The target is Competence/damage-inducible protein A from unclassified Paracoccaceae, possibly a single domain of it.

Target sequence: MEQPNASMLIIGDELLSGRTQDTNMYYLANELTEVGINLSEARFIRDDTATIVANIVELSTRFDYLFTSGGIGPTHDDITTDCVAQAFGKQVTIRSDAFKILKKYYDEKGIELNEARLRMARIPETADLIENSISGAPGYIIENVYVMAGVPKIFQSMLKTILPKLKKGSPTLSRSVKLHKGEGDIALELEQIVREFSKLNFGSYPFNEKGVHGTNIVIRGKDNKLMIKAEEKVRTLA

Starting minibinder sequence: MTAIFKASDGEKYEGELISTIDFTDANGNPKKLETYKLKDKNIVITIDTSGDKPKVFDTSGYDESVKFELISKD

In silico complex, binder last:
Amino acid sequence: MEQPNASMLIIGDELLSGRTQDTNMYYLANELTEVGINLSEARFIRDDTATIVANIVELSTRFDYLFTSGGIGPTHDDITTDCVAQAFGKQVTIRSDAFKILKKYYDEKGIELNEARLRMARIPETADLIENSISGAPGYIIENVYVMAGVPKIFQSMLKTILPKLKKGSPTLSRSVKLHKGEGDIALELEQIVREFSKLNFGSYPFNEKGVHGTNIVIRGKDNKLMIKAEEKVRTLA
Amino acid sequence: MTAIFKASDGEKYEGELISTIDFTDANGNPKKLETYKLKDKNIVITIDTSGDKPKVFDTSGYDESVKFELISKD
């Protein structure tokens, strides 16, 4: 089965100014790899309507999945929903299903659902909601675009609810071998092994553990029997 | 149910009611939001009808430079 391809659009002026370090792309890449989905492209863009709309149109067309992070909070600077709606020619309303979720959350916390918070119930027509177990305000899905919050804990909560529903490929398996030799000492022999096992991917990572220097060789692939054979060959470099 | 909105350019547009949300605010006062879709436009307007004078609460659509005010409703 061919592996599905995904893209990610990370939206935030704070990321491009360097005020905030992104962790959401890293988290998404790890989770998608485990379920056999390739994260093939990620873009960091500013909070600009024309830029966001153009990227949603392009990426949703080119990839099986598009994931977005950021711009769905309660403030005027949170413009992602209007951009997504524009990209798909949809209207945004204060939806009764999203409203009920928000009101229940804030009533249970004893916090007023003020006008700013109510804006988080603005959802494009036809979109399905993504549950937010952290703060109540839902994300949403329209066609192949999965729109999620930028706050890492909320992003992670939302992603956990949608992962089981995605079309999956075969997972990539991993095996590793620690060699107590420098990369330069094994490079030529490793190259021969890589060519012999051309269906597998090999990574070479130097390490220093308790003063012991070496190279960690990581083997990735889908054929476990072949990976066992490749691991045995790599161990001969010890 | 219908409403008439006036755009900042002076043009008037008829909107059809597409949803209503009723709730109670923090002070115990009833609140009602009514959402209208403008005919022949890709624009949605939500009004807060709970006070003495209804107010535009939110406008959604491509033409954000245009402001709307409620003129009348059924």

All structures and outcomes described here were predicted by computation, and none was measured.

## Design 1: Y62F

The swap Y62F was predicted to be tolerated, ranking about level with the start. Tyr62, in a binder loop, had rested against the target's Gln86. Phenylalanine, which lacks the hydroxyl, made no lasting contact, so that interaction seemed to matter little. The start remained the best design so far.

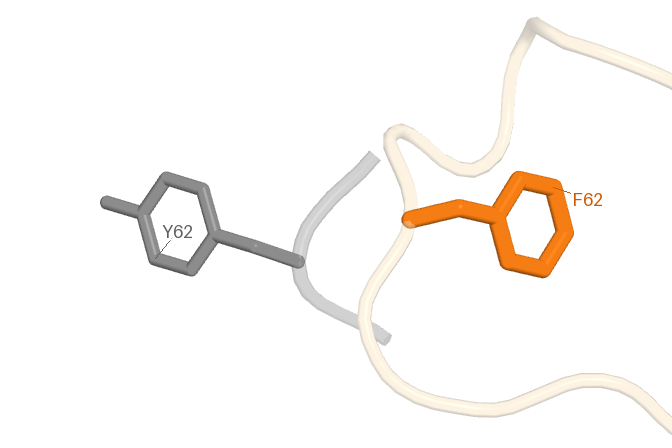
Y62F with the old binder laid onto the new pose, the old side chain gray and the new orange; target residues, blue in close-ups, are too distant to appear. Here and below, any dashes link polar atoms that lie close in one sampled model; the text follows the consensus of the predictions, so the two can differ.

## Design 2: F23R/N42D/S60I

F23R/N42D/S60I ranked far worse, and no reliable binding pose emerged. On binder strand 2, Phe23 had lain against the target's helical Phe99 and Lys103. The binder's loop residue Asn42 had hydrogen-bonded to target Gln91, and its Ser60, on strand 5, had met target Val92. Placing arginine beside a lysine, or crowding Val92 with isoleucine, could each explain the loss.

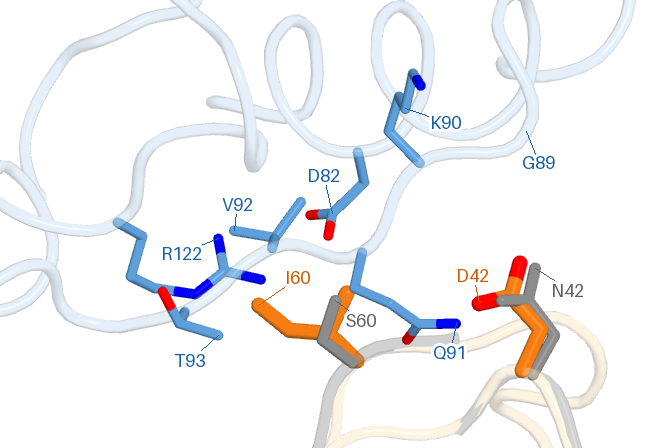
S60I and N42D laid onto the earlier pose, near target Lys90, Gln91, Val92 and Arg122.

## Design 3: I21P/A26L

The pair I21P/A26L was predicted to be severely damaging, leaving the placement uncertain. Binder Ile21, on strand 2, had covered the target's hydrophobic Ile94 and Phe99, while Ala26, in the following loop, had touched target Glu112. Proline lacks a backbone NH and may have distorted the strand, though the bulkier leucine could also have contributed.

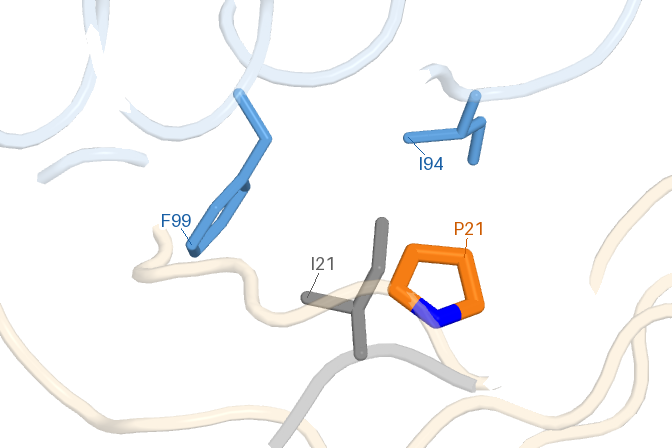
I21P laid onto the earlier pose, beside target Ile94 and Phe99.

## Design 4: I18S/A26K/D58Q

With I18S/A26K/D58Q, the design ranked much worse and had no dependable pose. Binder Ile18, on strand 2, had only grazed target Thr93, but Asp58, on strand 5, had formed a salt bridge with target Arg122. Neutral glutamine cannot supply that charge pairing. Lysine at 26 might have complemented target Glu112, but any such benefit failed to rescue the combination.

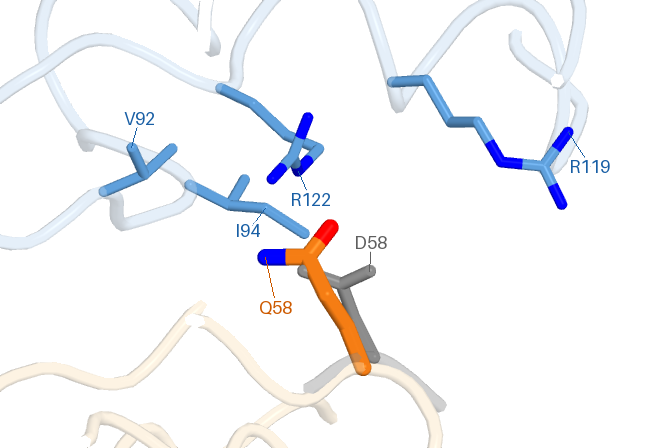
D58Q with target Val92, Ile94, Arg119 and Arg122.

## Design 5: I18L/L33I/S60H

I18L/L33I/S60H ranked worse, with no trustworthy placement. The first two swaps exchanged isomers at marginal contacts: binder Ile18 by target Thr93, and binder Leu33, on strand 3, by target Ile94 and Leu118. Histidine added considerable bulk where serine had met target Val92. Crowding there was plausible, although the swap was not tested alone.

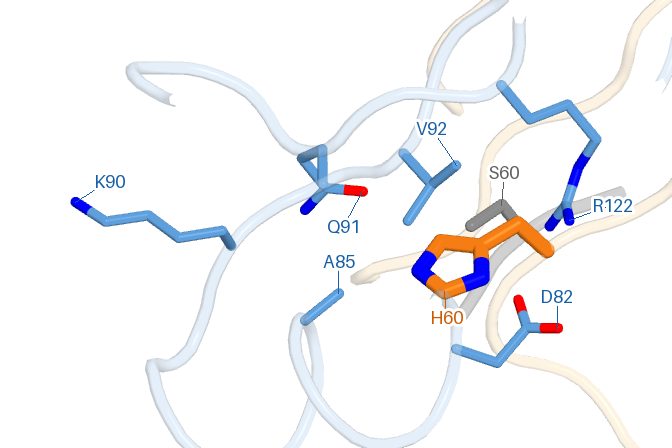
S60H among target Asp82, Gln91, Val92 and Arg122.

## Design 6: F23I/A26Y/Y62G

The model predicted F23I/A26Y/Y62G to be damaging and could not settle on a pose. The binder lost the ring that had faced target Phe99 and Lys103, gained a large side chain near target Glu112, and acquired a flexible glycine in the loop by target Gln86. Branched isoleucine may have covered the helix less well than a flat ring, but the effects could not be separated.

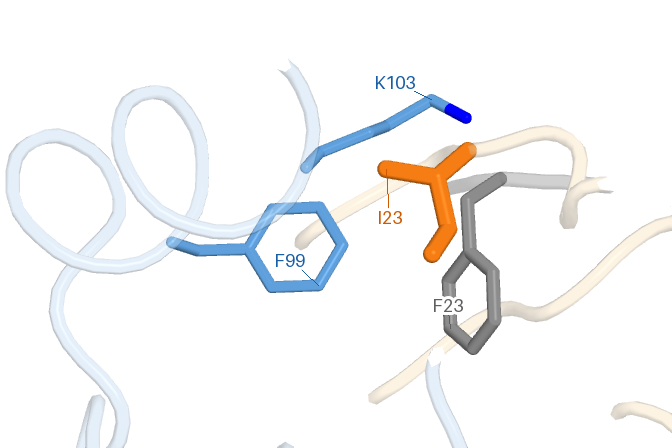
F23I beside target Phe99 and Lys103.

## Design 7: I21V/T24W/A26N

A worse ranking followed I21V/T24W/A26N, again without a reliable pose. Valine shortened the binder side chain facing target Ile94 and Phe99, and tryptophan replaced a strand 2 threonine that had just brushed target Lys103. Asparagine enlarged the binder residue by target Glu112. Every replacement of Ala26 had fared poorly, but always in company.

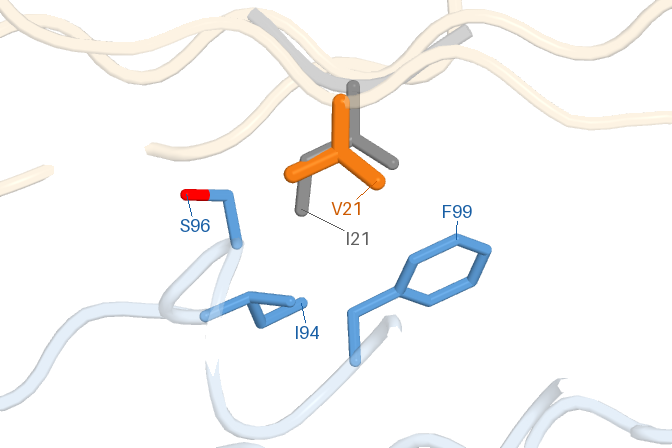
I21V with target Ile94, Ser96 and Phe99.

## Design 8: T35Q

T35Q ranked better and became the best design so far. On binder strand 3, Thr35 had contacted only target Thr93. Glutamine kept that contact, reached target Ile94 and hydrogen-bonded to its backbone. The longer side chain probably helped by bringing an amide to an available backbone group on the target strand. The gain came despite the loss of binder Asn42's hydrogen bond to target Gln91.

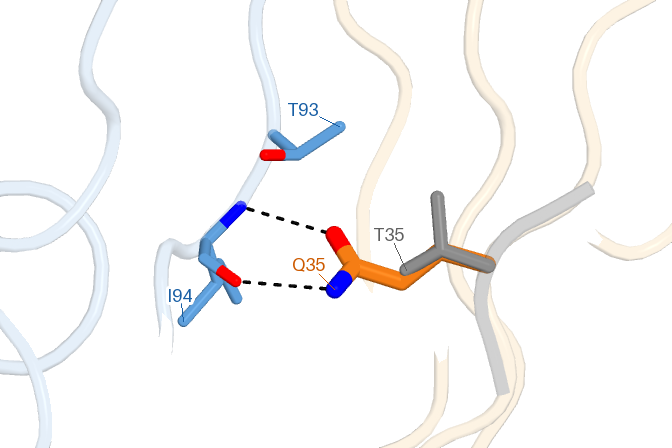
T35Q beside target Thr93 and Ile94.

## Design 9: F23Y/E64Y

Added to that design, F23Y/E64Y was predicted to be advantageous, and both swaps were carried forward. Binder Tyr23 preserved the aromatic contact with target Phe99 and Lys103. In a binder loop, Glu64 had scarcely reached target His76, whereas Tyr64 leaned on target Ile79 and hydrogen-bonded to target Asp82.

A neutral hydrogen-bond donor should suit an aspartate better than another acid does. That made position 64 the likelier source of the gain, though neither swap was isolated.

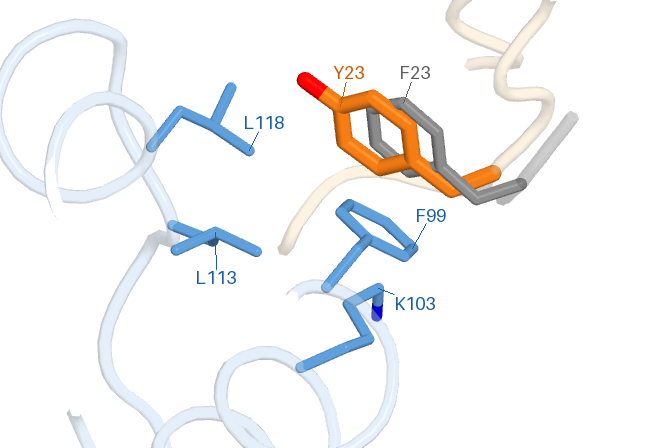
F23Y with target Phe99, Lys103, Leu113 and Leu118.

## Design 10: I21V/L33A/F57I

I21V/L33A/F57I ranked far below the best design so far, and its placement was uncertain. Binder Phe57, on strand 5, had touched target Ile94, Glu115 and Leu118, with binder Ile21 and Leu33 bordering the same patch. All three swaps shrank side chains around target Ile94, so the combined loss of hydrophobic cover was a reasonable explanation.

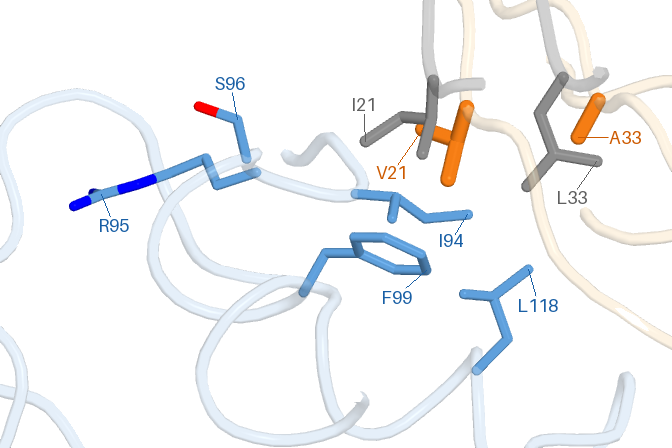
I21V and L33A near target Ile94, Phe99 and Leu118.

## Design 11: L33G/F57M

Heavy damage was predicted for L33G/F57M, which gave no convincing pose. Both binder positions had faced target Ile94 and Leu118. Methionine kept position 57 hydrophobic, but glycine removed the side chain at 33 and is poorly suited to strands. Leu33 may have supported the binder's sheet more than its slight target contact suggested.

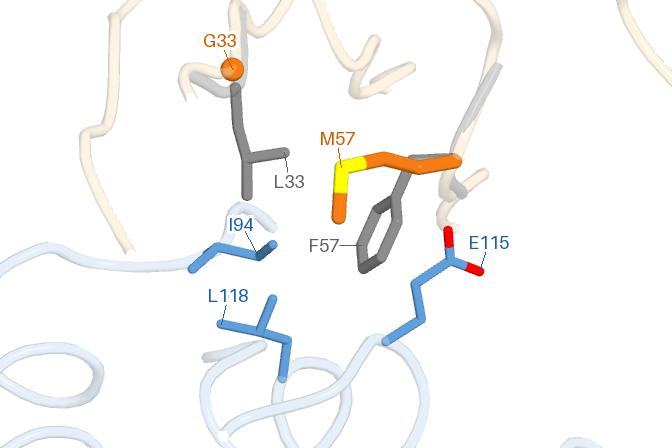
F57M and L33G laid onto the earlier pose, with target Ile94, Glu115 and Leu118.

## Design 12: Y23L/F57M/Y64R

The combination Y23L/F57M/Y64R ranked far worse. Binder Leu23 still met target Phe99 but lost Lys103, and binder Thr24 lost its backbone hydrogen bond to that lysine. Of the target residues that Phe57 had touched, methionine kept only Glu115. Binder Arg64 formed a salt bridge with target Asp82 but also approached the positive target Arg122. Thinner packing and charge repulsion may together have outweighed the new bridge.

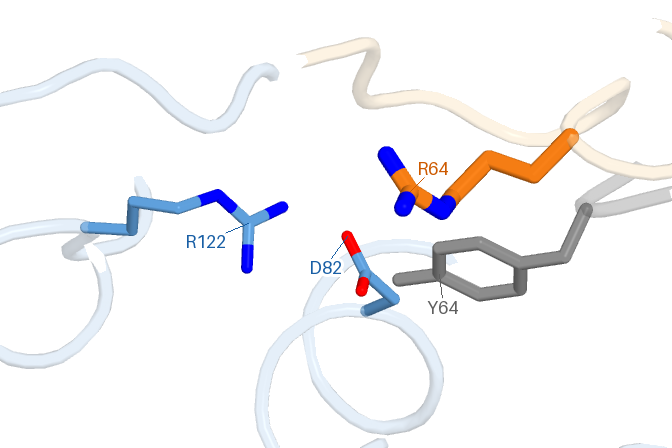
Y64R with the old binder laid onto the new pose, near target Asp82 and Arg122.

## Design 13: I47A/S60A/Y62F

I47A/S60A/Y62F ranked better, becoming the best design so far. Binder Ala60 stayed against target Val92, giving up a hydrogen bond that serine had been making to target Arg122. A small nonpolar group may suit that valine. Binder positions 47, on strand 4, and 62 had no persistent target contact before or after.

Elsewhere, binder Leu33, Val44 and Lys55 gained contacts with target Leu118, Gln91 and Glu115, respectively. This suggested a subtle reseating that could not be assigned to one swap.

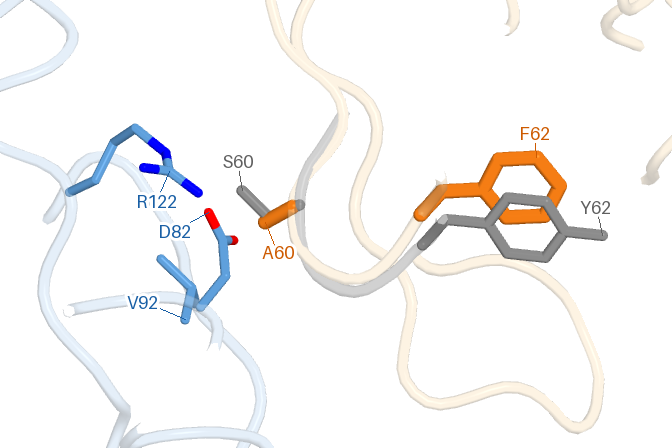
S60A and Y62F with target Asp82, Val92 and Arg122.

## Design 14: Y23H/N42Y/V44Q

Y23H/N42Y/V44Q was predicted to be strongly damaging. Binder His23 retained contact with target Phe99 and Lys103, though with a smaller, more polar ring. Binder Tyr42 kept asparagine's hydrogen bond to the target's Lys90 backbone but lost Gln91. On binder strand 4, Gln44 gained a hydrogen bond to the target's Val92 backbone while losing valine's contact with Thr93.

Binder Ala26 and Lys55 also parted from target Glu112 and Glu115. The added hydrogen bond apparently did not compensate for the poorer overall fit.

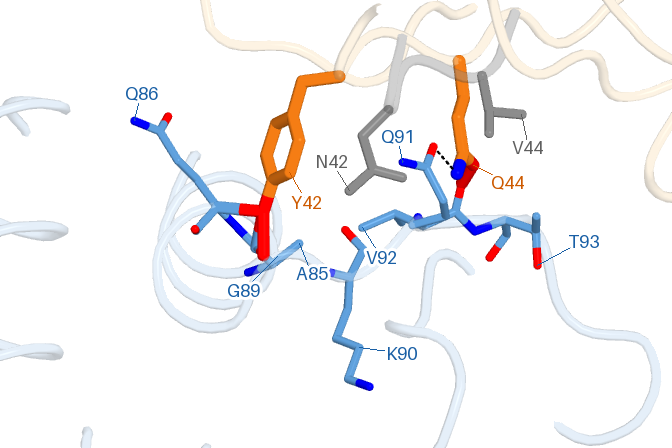
N42Y and V44Q along target Lys90, Gln91, Val92 and Thr93.

## Design 15: F68Y

F68Y ranked about the same and was not kept. Neither ring at this site on binder strand 6 engaged the target. Contacts shifted elsewhere, including the loss of binder Asp58's salt bridge with target Arg119, with little effect on the ranking.

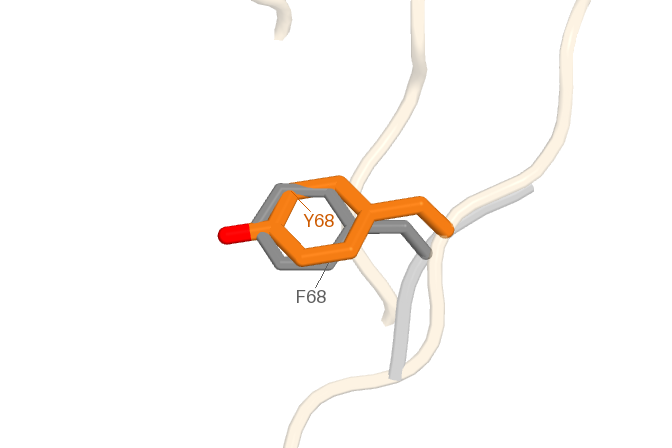
F68Y, with no target residue near enough to draw.

## Design 16: F57V

The swap F57V was predicted to be tolerated, leaving the best design so far unchanged. Binder Val57 touched target Glu115 but lost Ile94 and Leu118, while binder Thr46 gained contact with Ile94, perhaps compensating. The ring was therefore dispensable in this background, a caution against blaming position 57 alone for Designs 10 to 12.

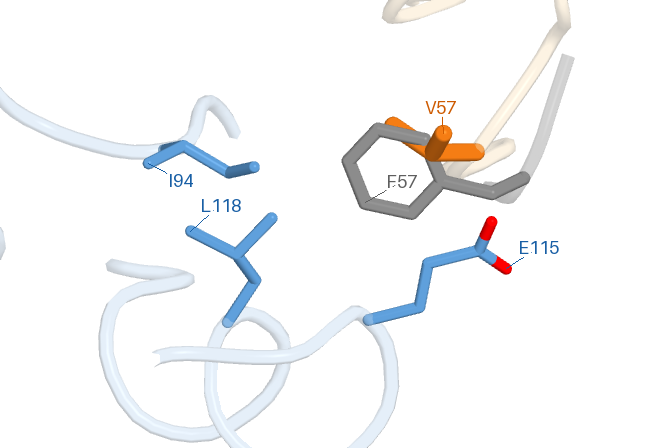
F57V with target Ile94, Glu115 and Leu118.

## What the target wants

Design 13 was the overall best, carrying F23Y/T35Q/I47A/S60A/Y62F/E64Y. It ranked far better than the start, and its interface was predicted with confidence.

Final sequence: MTAIFKASDGEKYEGELISTIDYTDANGNPKKLEQYKLKDKNIVITADTSGDKPKVFDTAGFDYSVKFELISKD

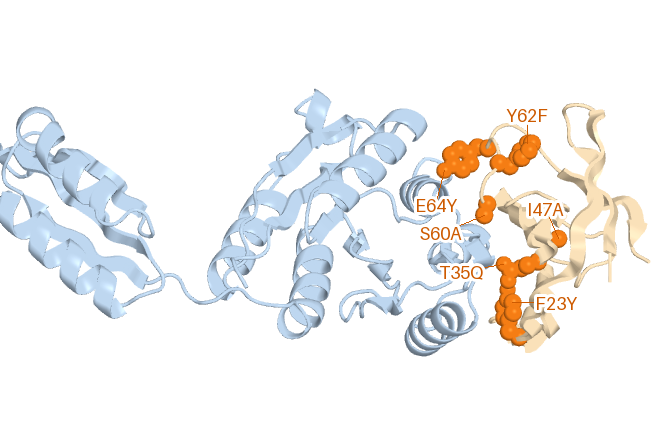
The final complex, with the target pale blue, the binder pale orange and side chains changed from the start as orange spheres.

The predictions favored hydrophobic cover over the target's Ile94, Phe99 and Leu118, supplied by binder Ile21, Leu33 and Phe57, although valine was tolerated at 57. They also favored phenylalanine or tyrosine at binder position 23, against target Phe99 and Lys103.

Along the target's stretch from Lys90 to Ile94, the clearest preference was glutamine at binder position 35, bonding to the Ile94 backbone. The best design also used Asn42 to bond to the backbone of target Lys90, and compact Val44 and Ala60 against target Val92. Around this, binder Tyr64 hydrogen-bonded to target Asp82, binder Asp58 paired with target Arg119 and Arg122, and binder Lys55 paired with target Glu115.

The predictions disfavored designs with bulk at binder positions 26 or 60, proline at 21, arginine at 23 or 64, a neutral residue at 58, or several hydrophobic side chains trimmed together. These warnings all came from combined swaps, so each remains less certain than the single-swap evidence for Gln35.